User: The target is a YdhR family protein from Mycobacteriales.

Target sequence: MHAQLITYKPAGIDNDRYAAEFIEPFTEYFAGLDTLVTKVWFGSPDTPVHGGFYVWQNKEAMDAFMSSDAAKDIMSREYITELTSQDWPVNVPSSIRSRGLSEANAV

Starting nanobody, numbered sequentially rather than by an antibody scheme: QVQLVESGGGLVQAGDSLRLSCAASGRNYNAFNMGWFRQAPGKERERVASISSSDGSTDYADSVKGRFTISRDNAKRTLYLQMNTLKPEDTAVYYCAAWFGSDPDYWGQGTQVTVSS

Predicted complex (target, then binder):
């Protein structure tokens, strides 16, 4: 399993259009990814920093997403600014013990 | 949406040093992995060095380990390649590249490095 933190600052788009054009369609995109174990979305309309915490089945799954047309689409949107991405291997036993992962997801 | 411009190439003698620079422009610069590639006449383009956007970790081709150093200055949006102890086999066009995933998405125009014996 491989963890990823992506952060960015939405700029130059109002909240309703950001929700309709970015949050909603990409929520459905990530919900359909079989290689994504979990994603925690963060940020609210009043906060400058948005993003997600991802757990991928493996690093190859993360790399495939980052090379995908979906990732390129995200990066091309003018209102996505100051994007950063960091990633780490997951400590699976500790994450299960502290309820960050379920045992079903660790298979 | 990312533009890369290399500089610092030239003609040098074997054993000399050169420093290549790559000026980058565009949104989300800090999210890109970056690297140097080179292509000698009649050969395929090969990776020389790369630096991860995630943790700044570096990777080098075996042929340049210990002689070349990649570095990145995010404030100046500039990628560097310090090339020490140059050899004639280092003669090539050197390209700056940037990518999110595993393969380069954006390329510079290249800068010629020629090492005479």

All structures and binding effects discussed here are computed predictions, not experimental measurements.

The first round changes the binder's A to I at position 31, in CDR1. What happens?

Advisor: This edit is expected to hurt badly. A31 rests against the target's L83, and with isoleucine the binder has no reliable predicted placement. The larger, branched side chain may not fit in these surroundings. The starting design remains the running best.

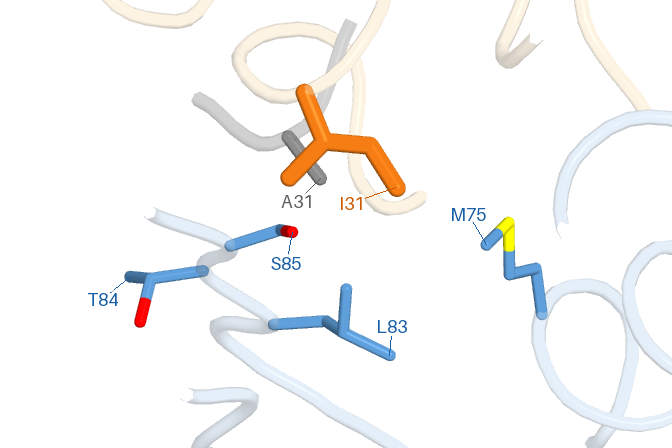
A to I at position 31 near target M75, L83, T84 and S85, with the old side chain gray, the new one orange and target residues blue. The close-ups each come from a single predicted structure, whose polar contacts are dashed; only those that persist from model to model count as bonds in the text.

User: What about R to Y at position 27, in CDR1, with S to R at position 54, in CDR2?

Advisor: Together they are expected to hurt a great deal. R27 hydrogen-bonds to the backbone of target S76 and lies against E78, while S54 bonds to both backbone and side chain of target D87. The variant finds no convincing pose, and the effects of the two edits cannot be separated here.

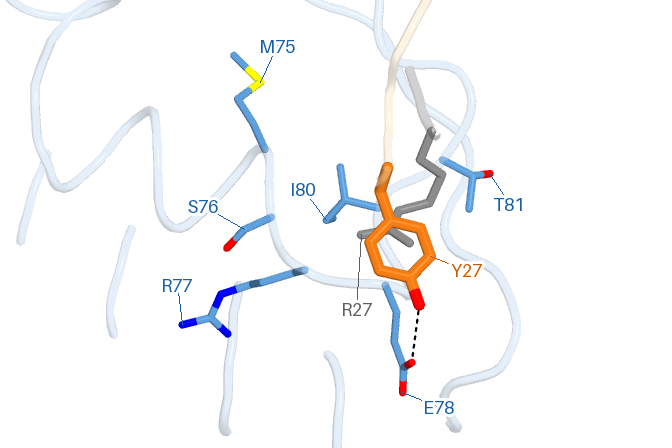
R to Y at position 27, beside target S76, R77, E78 and I80.

User: How does G to V at position 101, in CDR3, fare?

Advisor: Valine is expected to hurt severely. G101 only grazes D63, M66 and S67 on a target helix, and the variant cannot be placed with confidence. Glycine may allow a close approach or a loop shape that valine cannot match.

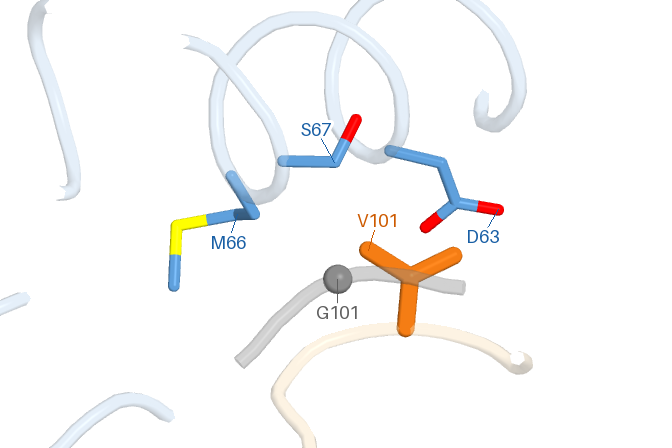
G to V at position 101, facing target D63, M66 and S67.

User: And G to M at position 101 with D to Y at position 105, both in CDR3?

Advisor: The pair is also expected to hurt badly. It adds bulk beside the helix and removes the charge behind D105's salt bridge to target K72. No dependable pose emerges, and either edit could be responsible.

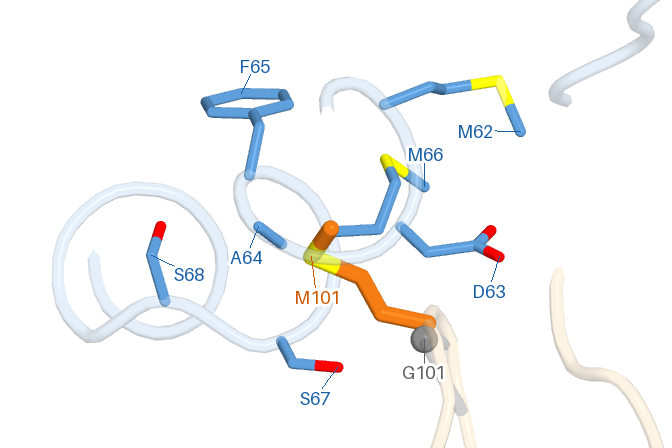
G to M at position 101, with the variant laid onto the earlier design's pose near target D63, M66 and S67.

User: What does S to L at position 54 do?

Advisor: It is expected to hurt greatly. Leucine has no hydroxyl to hydrogen-bond with target D87, and it would bring a greasy group up to a charged one. That mismatch may explain why the modelled binder has no clear position.

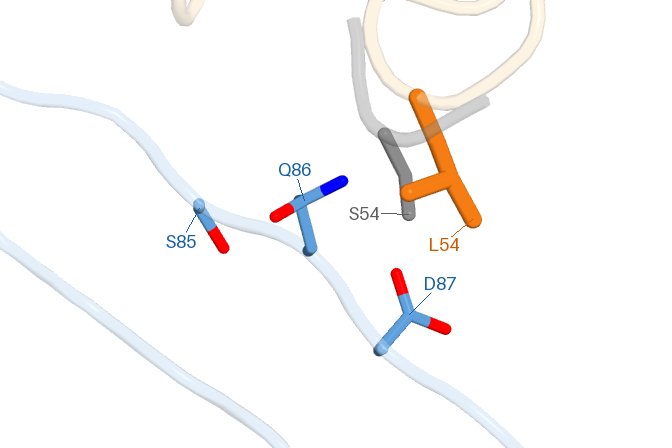
S to L at position 54, next to target S85, Q86 and D87.

User: Next is F to T at position 100, in CDR3.

Advisor: This edit is expected to help, and it joins the running best. F100 sits against target M66 and M75. Threonine keeps both contacts and adds a hydrogen bond to the M66 backbone, plausibly because it offers a hydroxyl as well as a methyl group.

CDR1 adjusts too. R27 gains a backbone bond at target E78 and loses the one at S76, while N28 gains a bond to the target's M75 backbone and stops packing against M75 and T81.

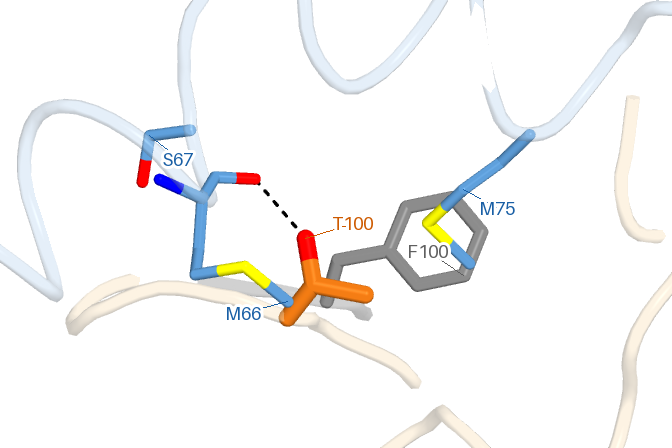
F to T at position 100, with target M66, S67 and M75.

User: With T100 carried forward, what about R to N at position 27 and F to M at position 32, both in CDR1?

Advisor: They are expected to hurt substantially. R27 bonds to the backbone of target R77, E78 and I80 and leans on E78. The shorter asparagine keeps the bonds to R77 and I80 but loses E78. Meanwhile, M32 only skims target M75, where F32 packs. A new contact between binder D105 and target K72 apparently does not compensate.

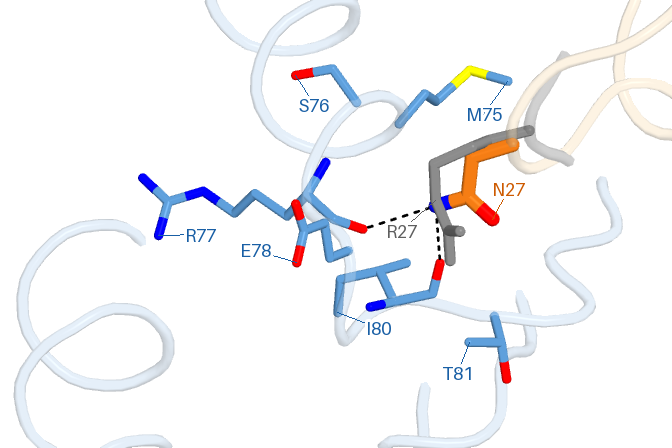
R to N at position 27, alongside target R77, E78 and I80.

User: How about S to I at position 53, in CDR2?

Advisor: Expect it to hurt a lot. Both side chains merely brush target S85, so local contacts do not explain the result. Farther away, binder R27 loses its bonds to the backbone of target R77, E78 and I80, which suggests a shift in how the binder sits.

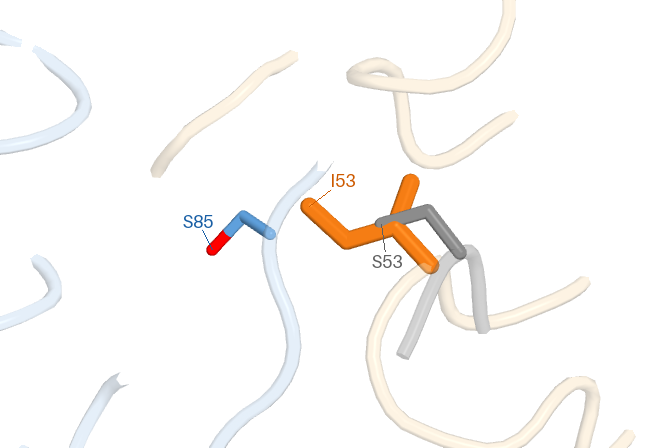
S to I at position 53, near target S85.

User: What follows from F to P at position 32?

Advisor: Proline is expected to hurt sharply. It removes the ring that rests on target M75, and the variant has no trustworthy pose. Proline also restricts the backbone and lacks an amide hydrogen, so it may distort CDR1.

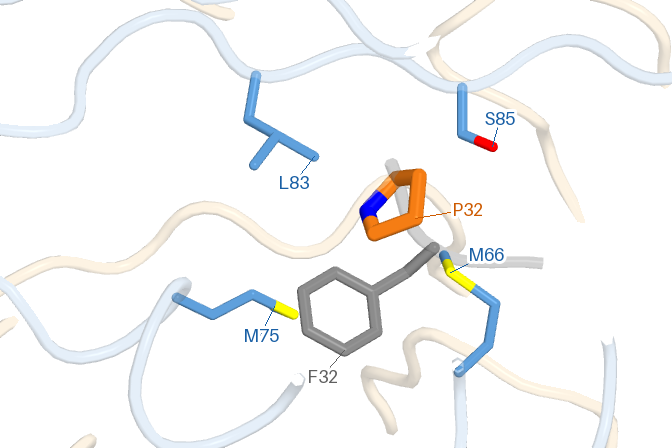
F to P at position 32, with target M66, M75, L83 and S85.

User: This round pairs N to L at position 28, in CDR1, with S to M at position 102, in CDR3.

Advisor: The combination is expected to hurt severely. N28 hydrogen-bonds to the backbone of target M75, I80, E82 and L83, which a leucine side chain cannot do. S102 lies against target D63, where methionine may be too bulky. The complex becomes too uncertain to show which matters more.

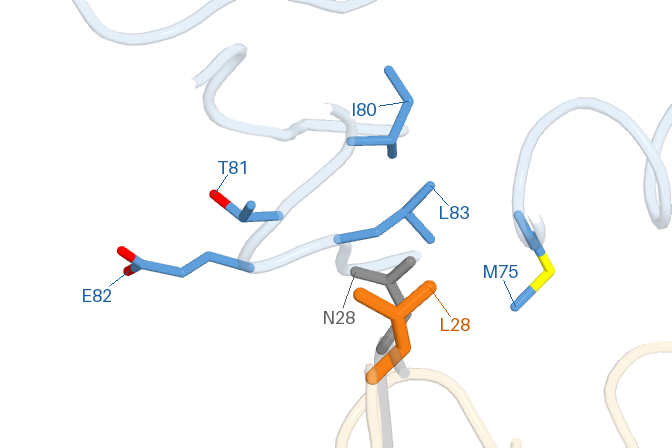
N to L at position 28, among target M75, I80, E82 and L83.

User: What about S to N at position 54?

Advisor: It is expected to hurt, though less than leucine does there. N54 keeps the hydrogen bonds to target D87 and adds packing against Q86, while binder D105 gains contact with target K72. The contacts alone do not account for the decline.

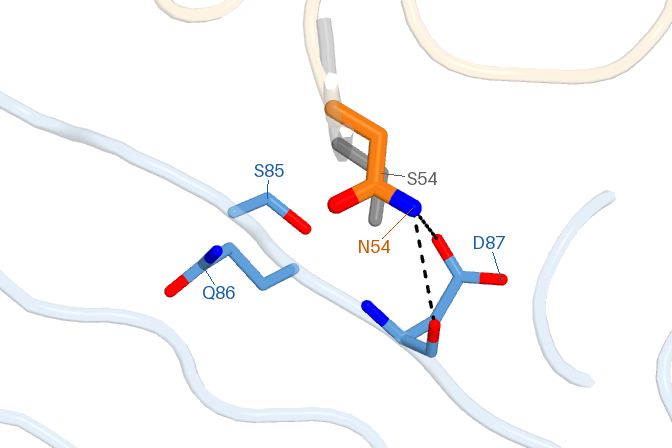
S to N at position 54, beside target S85, Q86 and D87.

User: And R to Y at position 27 on its own?

Advisor: Alone, it is expected to hurt badly. Tyrosine still lies against target E78 and hydrogen-bonds to it, but the bonds to the backbone of R77, E78 and I80 disappear. Arginine's flexible reach and multiple donors probably suit this loop better than a rigid ring with one hydroxyl.

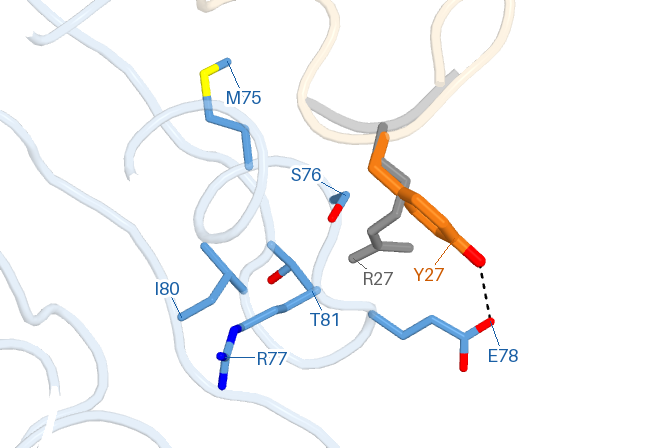
R to Y at position 27, near target R77, E78 and I80.

User: Suppose S to N at position 54 comes with G to S at position 101.

Advisor: That is expected to hurt heavily. No reliable pose remains to show contacts with target D87 or the helix around M66. Since N54 alone does less damage, even a small side chain at position 101 seems unwelcome.

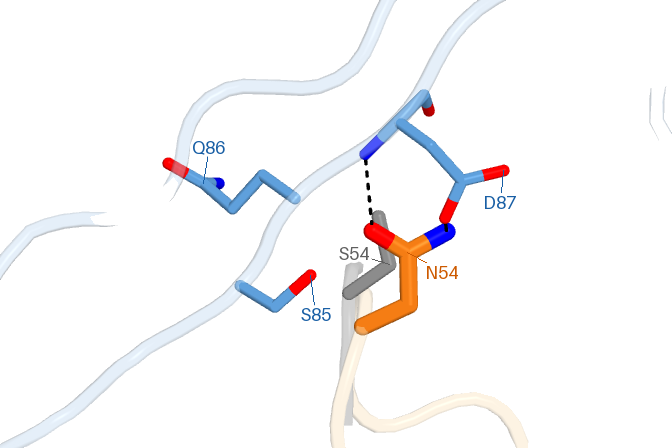
S to N at position 54, shown with target S85, Q86 and D87.

User: How does S to Q at position 54 compare with the running best?

Advisor: Glutamine is expected to hurt greatly. It packs against target Q86 and D87 and keeps the bond to the D87 backbone, but loses the one to its side chain. Its polar end may extend too far to replace serine's hydroxyl.

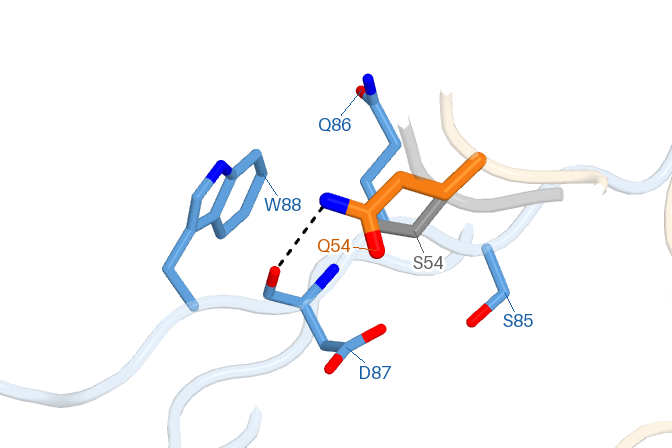
S to Q at position 54, along target S85, Q86, D87 and W88.

User: What about N to L at position 30 together with A to I at position 31, in CDR1?

Advisor: These edits are expected to help, and both enter the running best. N30 scarcely reaches target L83 and T84, whereas L30 settles against T84. I31 extends alanine's contact with target L83 to M66, M75, T84 and S85, and its backbone hydrogen-bonds to that of L83. Binder Q1 gains a bond to the target's K72 backbone, while binder F32 loses its packing on M75.

Isoleucine appears to fill a largely hydrophobic patch. Yet it is expected to hurt in the starting design, so its value probably depends on L30, T100 or both.

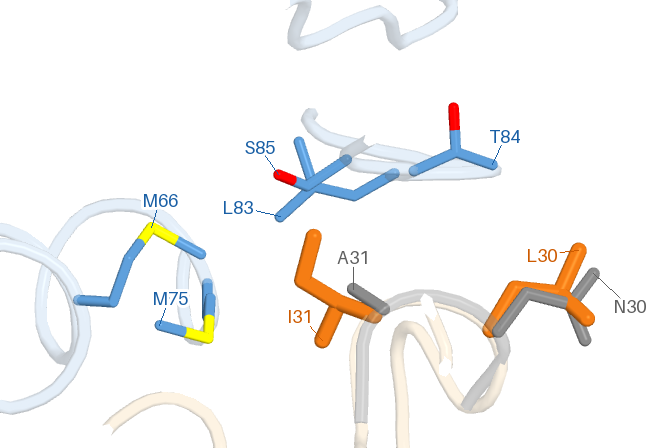
N to L at position 30 and A to I at position 31, with target M66, M75, L83, T84 and S85.

User: From that design, what does S to R at position 54 do?

Advisor: It is expected to hurt severely. Serine's bonds to target D87 give way to a complex with no well-defined arrangement. Arginine's charge complements aspartate, but its length probably does not fit here.

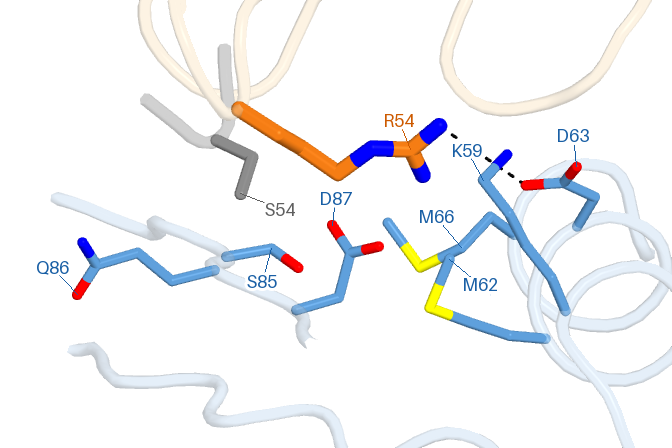
S to R at position 54, with target residues including D63, S85, Q86 and D87.

User: And Y to W at position 106, in CDR3?

Advisor: Tryptophan is expected to help, so the running best takes it on. Y106 has no consistent contact with the target, while W106 rests against target K72. The larger ring system plausibly reaches the hydrocarbon stretch of that lysine.

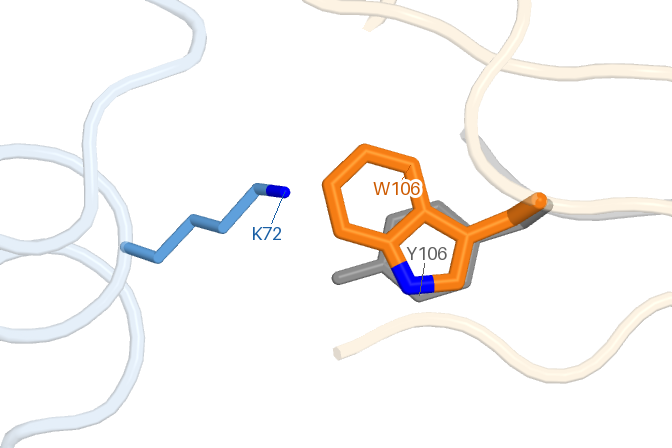
Y to W at position 106, beside target K72.

User: What happens with N to M at position 28?

Advisor: This is expected to hurt a great deal. Methionine packs against target M75, I80 and L83 but gives up all of asparagine's bonds to the target backbone. Binder R27 also loses its packing on target E78. Hydrophobic contact seems a poor substitute for that polar network.

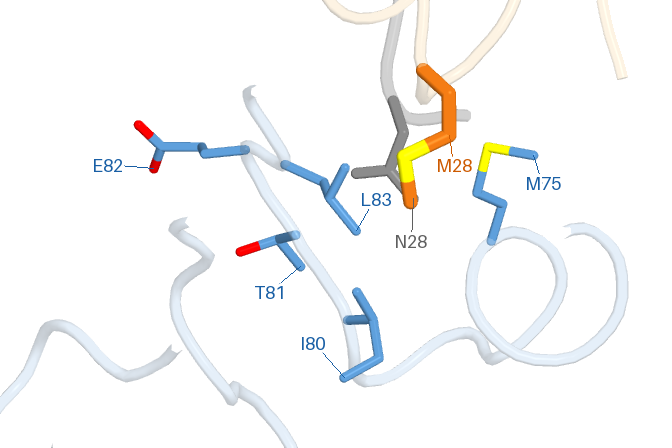
N to M at position 28, amid target M75, I80, E82 and L83.

User: How about L to N at position 30 with T to L at position 100?

Advisor: The two are expected to hurt badly. N30 loses the packing on target T84, and L100 still touches target M66 and M75 but lacks threonine's hydrogen bond. Target M75 also regains contact with binder F32 and loses it with I31. Either edit could drive the decline, and neither is kept.

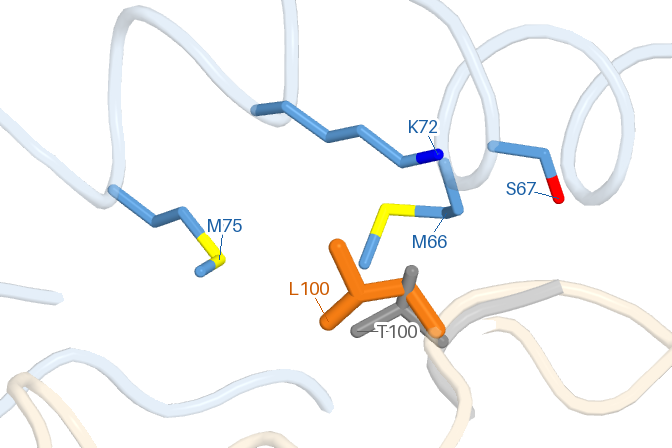
T to L at position 100, near target M66, S67, K72 and M75.

User: Which design is best overall, and what does this target want from a binder?

Advisor: The best carries N to L at position 30, A to I at position 31, F to T at position 100 and Y to W at position 106. It is predicted to be far better than the start, with moderate confidence in its interface.

Its sequence is: QVQLVESGGGLVQAGDSLRLSCAASGRNYLIFNMGWFRQAPGKERERVASISSSDGSTDYADSVKGRFTISRDNAKRTLYLQMNTLKPEDTAVYYCAAWTGSDPDWWGQGTQVTVSS

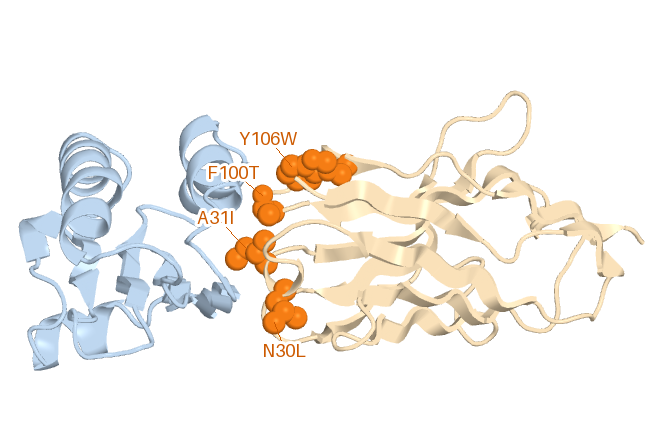
The whole final complex, with the target pale blue, the binder pale orange and side chains that differ from the start as orange spheres.

The predictions favor polar side chains that reach the target's backbone: binder R27 for target R77, E78 and I80, and binder N28 for target M75, I80, E82 and L83. At target D87, they prefer the binder's small S54 over every replacement tried.

For packing, they favor binder L30 and I31 together, covering the target's M66, M75 and L83 to S85, in a design that already has T100. That threonine both touches the methionines and bonds to the M66 backbone, while the binder's large aromatic W106 meets target K72.

They disfavor trading hydrogen bonds for hydrophobic bulk at binder positions 27, 28 and 54, placing isoleucine at 53 or proline at 32, and adding a side chain to G101.